# Recognition of a Fibrobacter WXG protein by a helical minibinder

An exposed phenylalanine sits on a helical face of the target, a Fibrobacter member of the family of 100-residue proteins with a WXG motif. Cysteines, lysines and other aromatic residues share that surface, and the starting design, a 64-residue minibinder, laid two helices against it.

Target sequence: MAFFTKSNLEDLRKEADQLSICVEHFLYAAEHIPESDWKTKGFYDNCIEKCNGRLKAIHFLMESIRRGRPVTEEELEESRELEDEKLSKLTKNAK

Starting binder sequence: MISKEKAVTIVEFQVFILLDELKEDGSDETTETIKKILNHDIKIYEKQGNEEAVKILKKALKLL

Co-folded model of the target and the binder:
């Protein structure tokens, strides 16, 4: 799979950034809907869930490019756990 | 911050997501909820002065 290059990784990052902005917009817009209008709020939640699902798919592709092979959901979750562990260690070491 | 190109792309994604919900549930109730959301988004982007986003959202509203 020579298909995914540095250029493709930048394109995926741009799409991820756009989706993140969509999530922020939907959260902002939903914040201005009365709580009693649960159908409209539920629709915004569904939109957010779809954006986050696509973000997850993009993160799978990006990790596959970084590793040079397809990754599994378990491998992606393992990467998240390692990243969270690194962040936690940085917080402890900063003090 | 708001480039014309970025704003257009973001709004196109938003419309795609909303219309994708209609494919799953084409009920009159779902259509009315999506119309409410489109009108709400139009007001948000009008406040921001984003005329291109407003045009895209109004076009989507006409399809419903």
């Amino acid at each position: 799979m020579a298909f995914f290059t540095k250029s493709n990784l930048e394109d995926l990052r741009k799409e991820a950034d756009q989706l993140s902005i969509c999530v922020e917009h939907f959260l902002y817009a939903a914040e201005h809907i009365p709580e009693s209008d649960w159908k409209t709020k539920g629709f915004y939640d569904n939109c957010i869930e779809k954006c986050n699902g696509r973000l997850k798919a993009i993160h799978f592709l990006m990790e596959s490019i970084r590793r040079g092979r397809p990754v599994t959901e378990e491998e992606l979750e393992e990467s998240r756990e390692l990243e969270d562990e690194k962040l936690s260690k940085l917080t402890k070491n900063a003090k | 911050m708001i480039s014309k190109e970025k704003a257009v792309t973001i709004v196109e994604f938003q419309v795609f997501i909303l219309l994708d919900e209609l494919k799953e549930d084409g009920s009159d109730e779902t259509t009315e909820t999506i119309k409410k959301i489109l009108n709400h988004d139009i007001k948000i982007y009008e406040k921001q002065g984003n005329e291109e986003a407003v045009k895209i959202l109004k076009k989507a509203l006409k399809l419903l």

Every structure and outcome described here came from computation, with no binding measured experimentally. Each trial applied several replacements to the best design so far, called the baseline, and was judged against it. Replaced residues always belong to the binder, and their contact partners to the target.

## Trial 1: V8->A, E29->D

V8, in the binder's first helix, had no steady target contact, while E29, in the second, formed a salt bridge with target K39. The replacements were predicted to be neutral. D29 kept the bridge, suggesting that a shorter acid could still reach the flexible lysine. The baseline was retained.

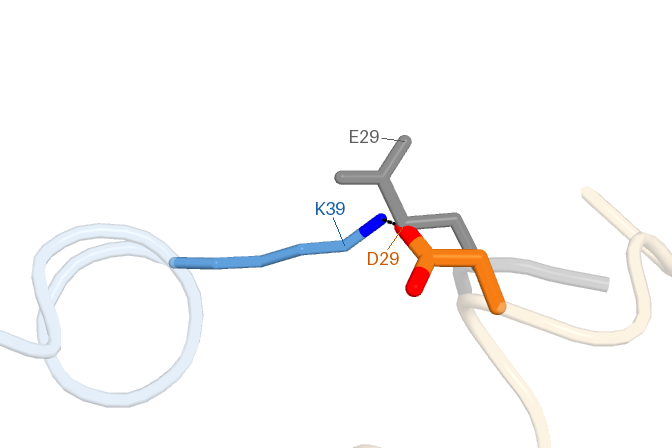
E29->D beside target K39, with the old side chain in gray, the new one in orange and the target residue in blue. Each close-up shows one of several predicted models, with close polar atoms joined by dashes; the discussion ignores those that don't recur across predictions.

## Trial 2: E24->Y, I37->L

E24 in the first helix paired with target K50, and I37 in the second lay against T40, F43 and Y44. The change was expected to reduce affinity. The variant could not be placed reliably on the target, so no contacts were available to explain the result or apportion it.

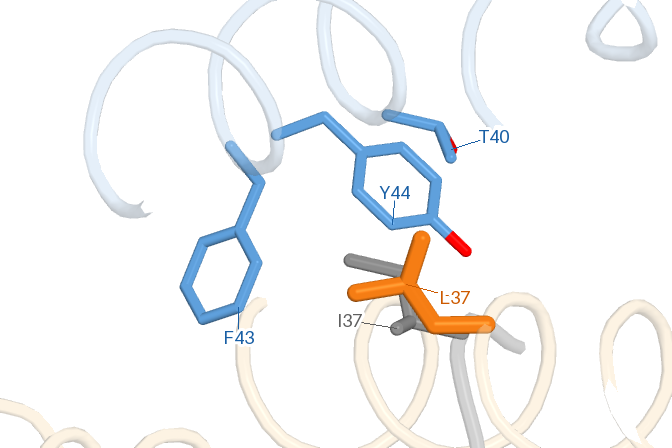
I37->L with target T40, F43 and Y44.

## Trial 3: E21->V, T30->N, I34->L

All three original residues touched target F43, and E21, in the first helix, also formed a salt bridge with K50. The modelled interaction became much stronger, and this design became the baseline.

V21 nestled among target F43, N46, C47 and K50, while L34 stayed on F43 and N30 only grazed it. Binder I17, L18 and D20 gained packing too. A compact hydrophobic side chain probably suited the ring, the cysteine and the lysine's hydrocarbon stem better than a carboxylate did, although the valine was never tested alone.

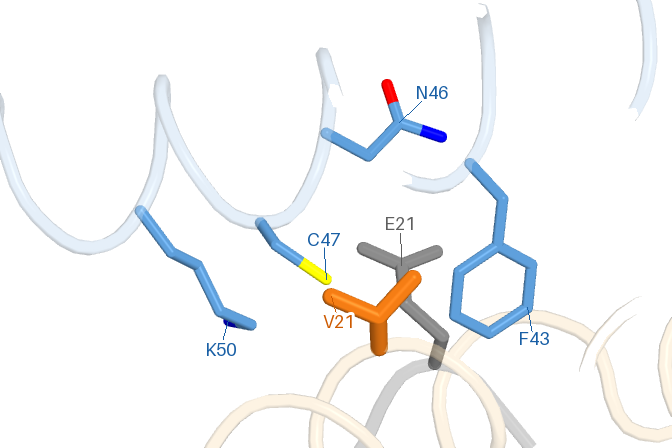
E21->V with target F43, N46, C47 and K50.

## Trial 4: Q14->E, L18->M

In the first helix, Q14 contacted target C22, H25 and F26, while L18 contacted F26, F43 and C47. The pair was expected to enhance affinity and was carried forward.

E14 kept its neighbours and added a hydrogen bond to target H25, which lost its contacts with binder D41, I44 and Y45. M18 rested on F26 and C47. The new bond or methionine's flexibility may have helped, but their contributions could not be separated.

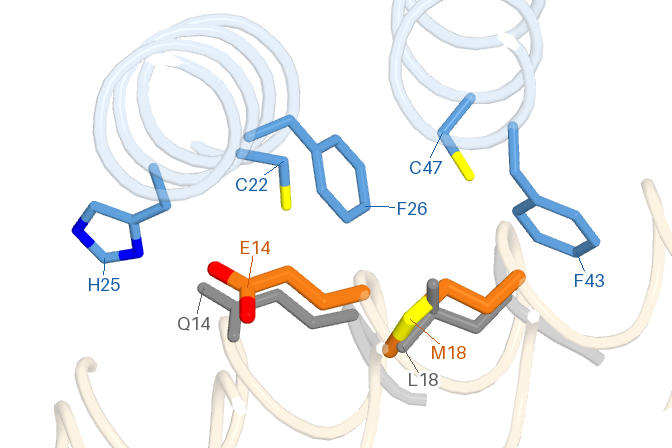
Q14->E and L18->M with target C22, H25, F26, F43 and C47.

## Trial 5: L34->W, I37->V

Both second-helix residues leaned on target F43, with I37 also reaching T40 and Y44. The result was predicted to be strongly deleterious. W34 still touched F43, and V37 lost T40 while gaining a backbone hydrogen bond to Y44. Farther away, binder E14 lost its bond to target H25. The bulky indole may have disturbed the seating of the helices, though the smaller valine could also have contributed.

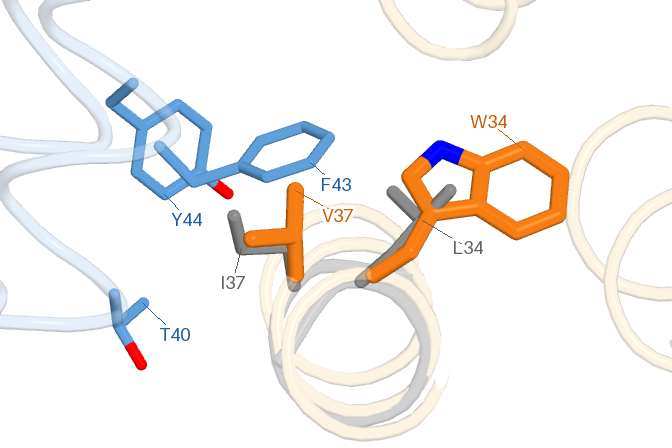
I37->V and L34->W with target T40, F43 and Y44.

## Trial 6: K6->E, F13->I, T33->I

K6 had no stable partner, F13 lay against target Q18 and C22, and T33 met T40 and F43. The combination was predicted to be beneficial and became the baseline.

E6 stayed out of contact, I13 kept the same partners, and I33 additionally reached target K39. A broader nonpolar surface at position 33, a better fit at 13 or the altered overall charge might have helped; the trial did not distinguish among them.

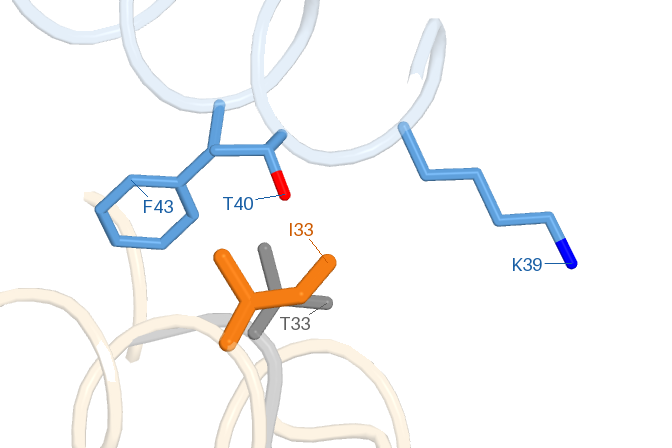
T33->I with target K39, T40 and F43.

## Trial 7: I17->F, D20->A, I33->G

I17 sat among target F26, C47, K50 and C51, D20 formed a salt bridge with K50, and I33 covered K39, T40 and F43. The modelled interaction weakened sharply.

F17 lost C47 and reached toward L19 and R54, A20 touched K50 without an ion pair, and G33 made no steady contact. Crowding, the lost charge and glycine's poor helix propensity were all plausible causes.

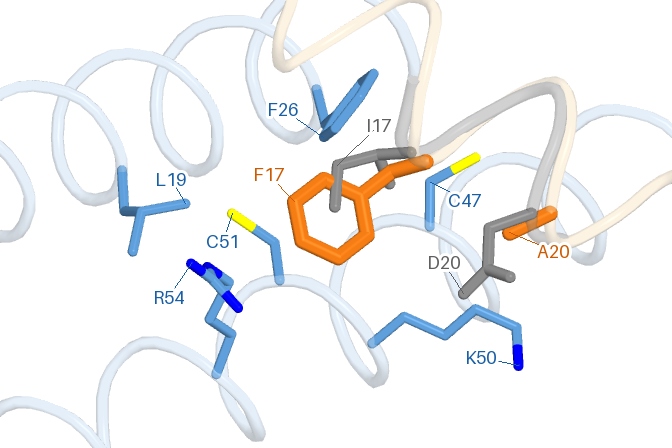
I17->F and D20->A with target L19, F26, C47, K50, C51 and R54.

## Trial 8: E24->V, N30->Y, L34->Y

E24 formed an ion pair with target K50, while N30 brushed F43 and L34 rested against it. These replacements were expected to reduce affinity. Both tyrosines contacted F43 and Y30 hydrogen-bonded to N46, but V24 scarcely reached K50. The lost salt bridge or the added bulk apparently outweighed the new contacts.

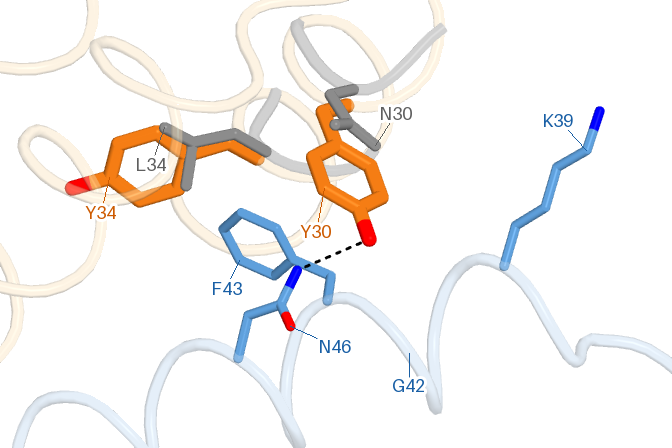
N30->Y and L34->Y with target K39, G42, F43 and N46.

## Trial 9: L19->F, E29->D, I33->A

Binder L19 lacked a steady contact, E29 paired with target K39, and I33 spanned K39, T40 and F43. Predicted affinity was essentially unchanged, and the baseline stood. F19 remained uninvolved, D29 kept the salt bridge, and A33 touched only F43. Binder I37 picked up target T40, perhaps compensating, so a large side chain at position 33 seemed dispensable.

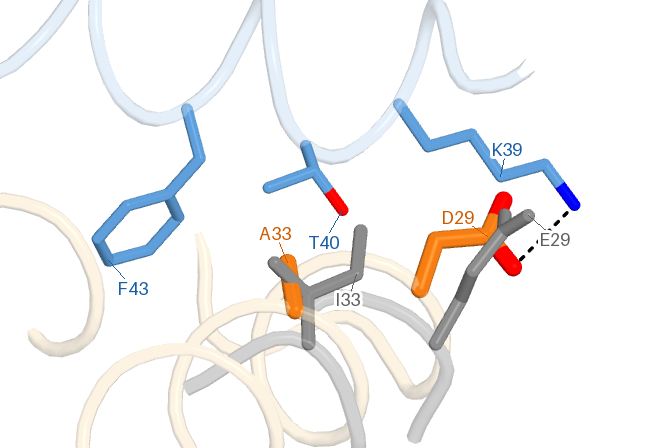
I33->A and E29->D with target K39, T40 and F43.

## Trial 10: I10->F, E14->M

I10, early in the first helix, touched target Q18 and I21, while E14 lay on C22 and F26 and hydrogen-bonded to H25. The modelled interaction grew weaker. F10 left Q18 and contacted I21, C22 and H25; M14 met H25 and F26 without the hydrogen bond. Either the larger residue at position 10 or the lost polar contact could have been responsible.

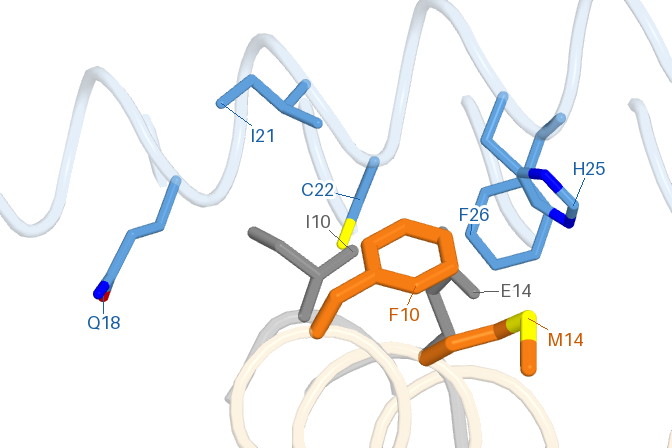
I10->F and E14->M with target Q18, I21, C22, H25 and F26.

## Trial 11: I2->Y, T9->I, I10->L

I2, in the N-terminal loop, skimmed target I21, T9 skimmed Q18, and I10 packed against both. The set was predicted to be neutral and was not adopted. L10 preserved both contacts, as might be expected of an isomer, and I9 remained marginal. Y2 hydrogen-bonded to target H25 without evident benefit, possibly because ordering a loose terminus carries a cost.

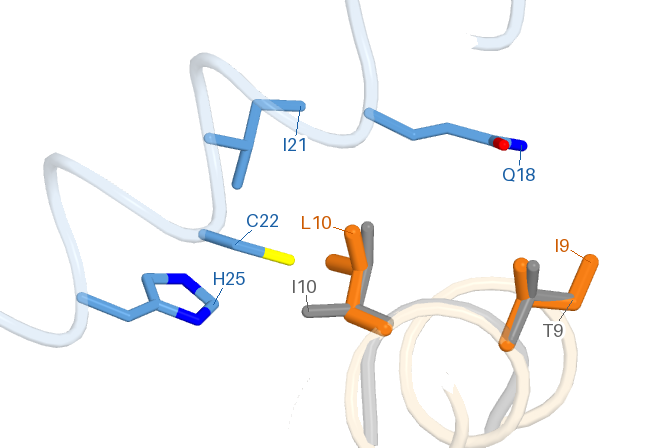
I10->L and T9->I with target Q18, I21, C22 and H25.

## Trial 12: E14->M, D20->E, L34->A

E14 hydrogen-bonded to target H25, D20 formed a salt bridge with K50, and L34 touched F43. The modelled interaction held about steady, leaving the baseline in place.

M14 lay against C22, H25 and F26, E20 touched K50 without a salt bridge, and A34 still met F43. Neither polar interaction appeared essential here. Tolerance of M14 also cast suspicion on F10 in trial 10, although the accompanying replacements differed.

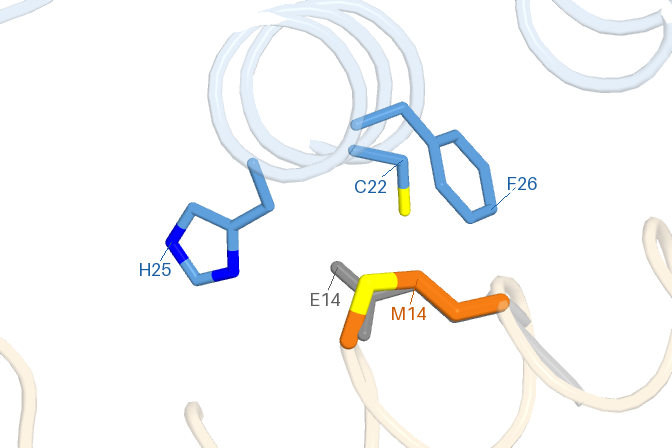
E14->M with target C22, H25 and F26.

## Trial 13: M18->Q, E29->D

M18 contacted target F26, F43 and C47, and E29 paired with K39. Little change in affinity was expected, and neither replacement was kept. The new glutamine lost C47 but retained both rings, D29 kept its bridge, and binder L22 gained contact with target F43. Glutamine's similar length and flexibility may have let it stand in for methionine.

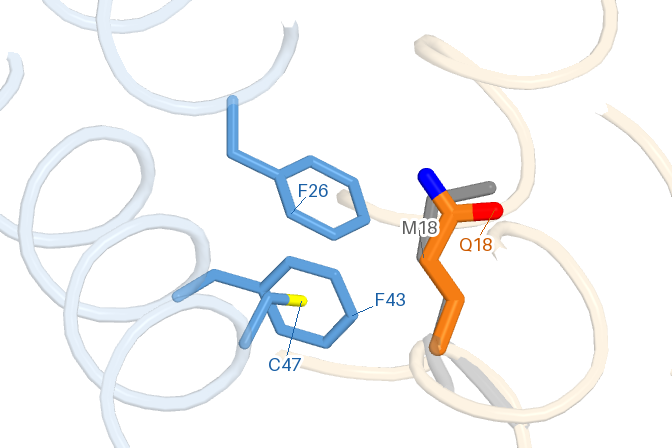
M18->Q with target F26, F43 and C47.

## Trial 14: E29->W, L34->W

E29 supplied the salt bridge to target K39, and L34 adjoined F43. The pair was expected to reduce affinity greatly. Each tryptophan kept its predecessor's partner, but the ion pair disappeared. Together with trials 5 and 8, this suggested that position 34 had little room for a large aromatic, although the lost charge may also have mattered.

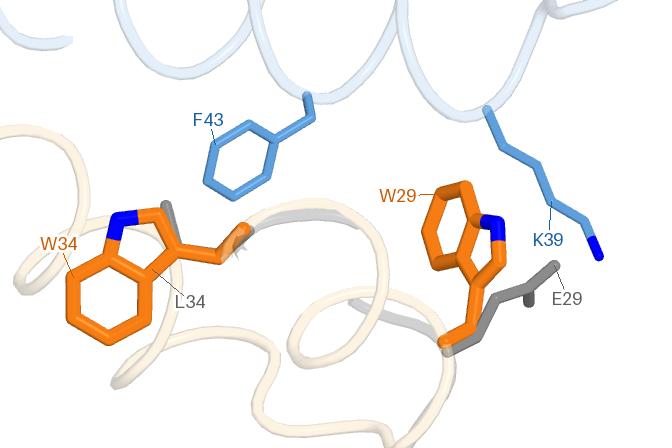
E29->W and L34->W with target K39 and F43.

## Trial 15: I2->L, D20->E, I33->T

I2 lightly touched target I21, D20 paired with K50, and I33 lay across K39, T40 and F43. The predicted effect was neutral, so the baseline remained. L2 settled against I21, E20 touched K50 without bridging, and T33 kept T40 and F43. The tolerated return to threonine argued against crediting I33 alone for the gain in trial 6.

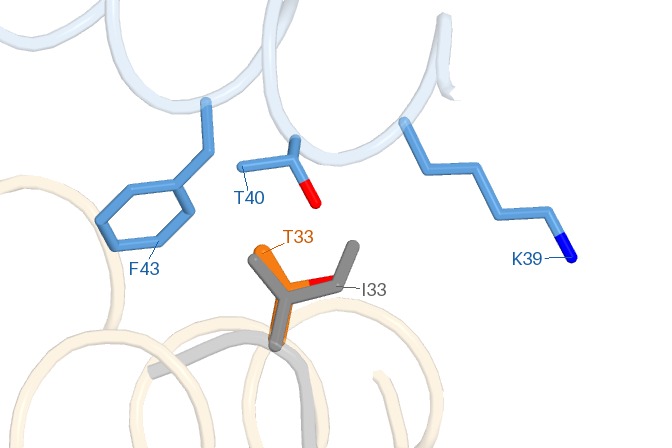
I33->T with target K39, T40 and F43.

## Trial 16: F16->D, E24->D, L34->I

F16 hardly reached target R54, E24 formed an ion pair with K50, and L34 contacted F43. The modelled interaction was about as strong as before, and the variant was set aside. D24 and I34 preserved the ion pair and the ring contact, while binder D16 and D20 both formed salt bridges with R54. Their attraction may have been offset by the cost of stripping water from charged groups.

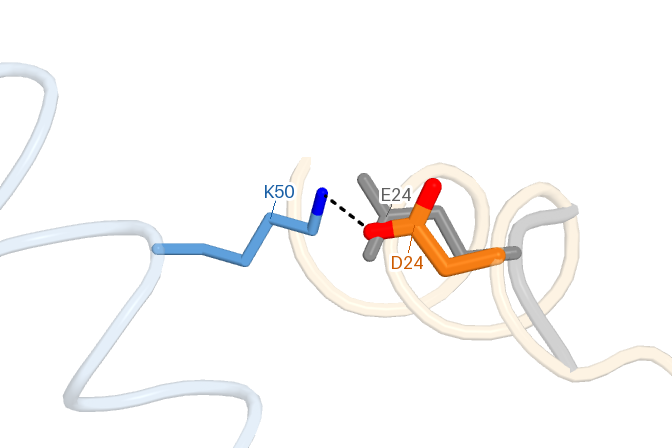
E24->D with target K50.

## Trial 17: T9->Q, I17->T

T9 made glancing contact with target Q18, and I17 lay among F26, C47, K50 and C51. The replacements were predicted to be neutral and were not retained. Q9 hydrogen-bonded to Q18, while T17 lost K50, kept the other partners and hydrogen-bonded to R54. Threonine, beta-branched like isoleucine, probably preserved enough of the fit.

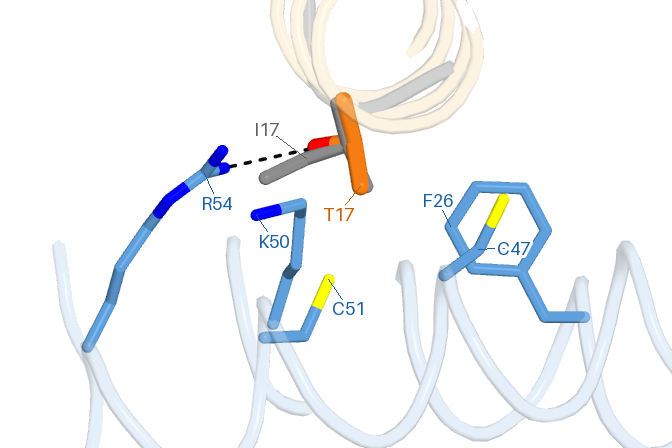
I17->T with target F26, C47, K50, C51 and R54.

## Trial 18: I17->F, M18->I, D20->N

I17 and M18 together covered target F26, F43, C47, K50 and C51, and D20 paired with K50. The combination was predicted to be highly deleterious.

The binder shifted on the target. F17 kept the isoleucine's partners, but I18 touched only F43 and N20 had no steady contact. As in trial 7, a ring at position 17 coincided with loss of the acid at 20, so crowding and lost attraction both remained possible explanations.

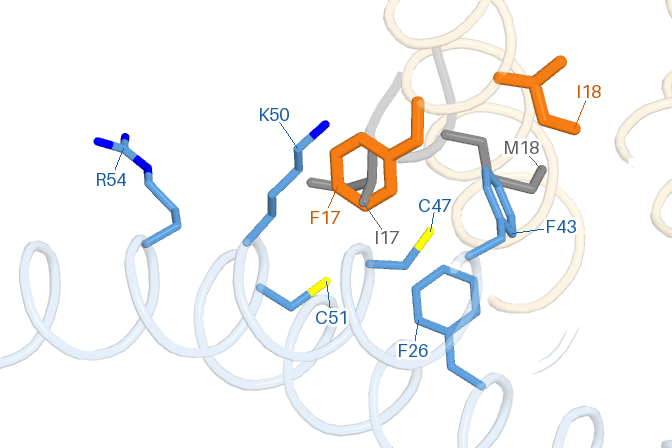
I17->F and M18->I with target F26, F43, C47, K50, C51 and R54.

## The resulting design

The best design was the baseline established in trial 6, combining K6->E, F13->I, Q14->E, L18->M, E21->V, T30->N, T33->I and I34->L. Its interface was modelled with confidence, and its predicted interaction was much stronger than that of the starting design.

Final binder sequence: MISKEEAVTIVEIEVFIMLDVLKEDGSDENTEILKKILNHDIKIYEKQGNEEAVKILKKALKLL

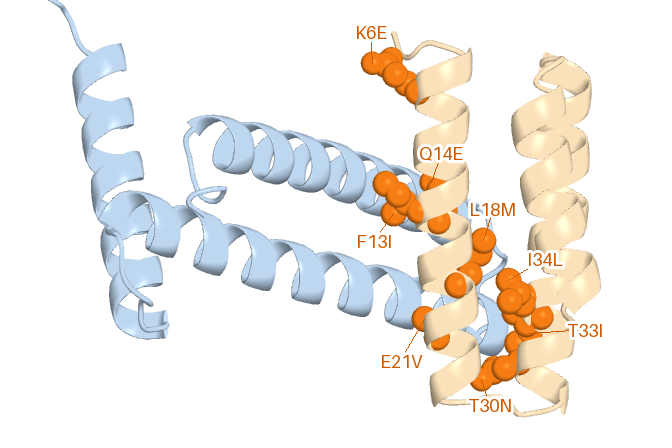
The final complex, with the target in pale blue, the binder in pale orange and side chains that differ from the start as orange spheres.

## What this target wants from a binder

The predictions favored a core of modestly sized, mostly nonpolar side chains. Binder I17, M18 and V21 covered the patch around target F26, F43 and C47, with valine arriving as part of the largest gain. Threonine at 17 and glutamine at 18 were tolerated, suggesting that shape mattered at least as much as hydrophobicity. Binder I10 and I13 extended the interface toward target Q18, I21 and C22, while position 14 accepted glutamate or methionine beside target H25.

On the second helix, positions 33, 34 and 37 surrounded target F43. Position 33 accepted isoleucine, threonine or alanine, and 34 accepted leucine, isoleucine or alanine. Isoleucine remained the best-supported choice at 37. At the rim, the predictions favored acids at binder positions 20 and 24 near target K50, and at 29 near K39, with either aspartate or glutamate serving.

The predictions disfavored designs with aromatic rings at binder positions 10, 17 or 34, glycine at 33, or an uncharged residue in place of a rim acid. Each of these features appeared alongside other replacements, so its individual cost remained an inference.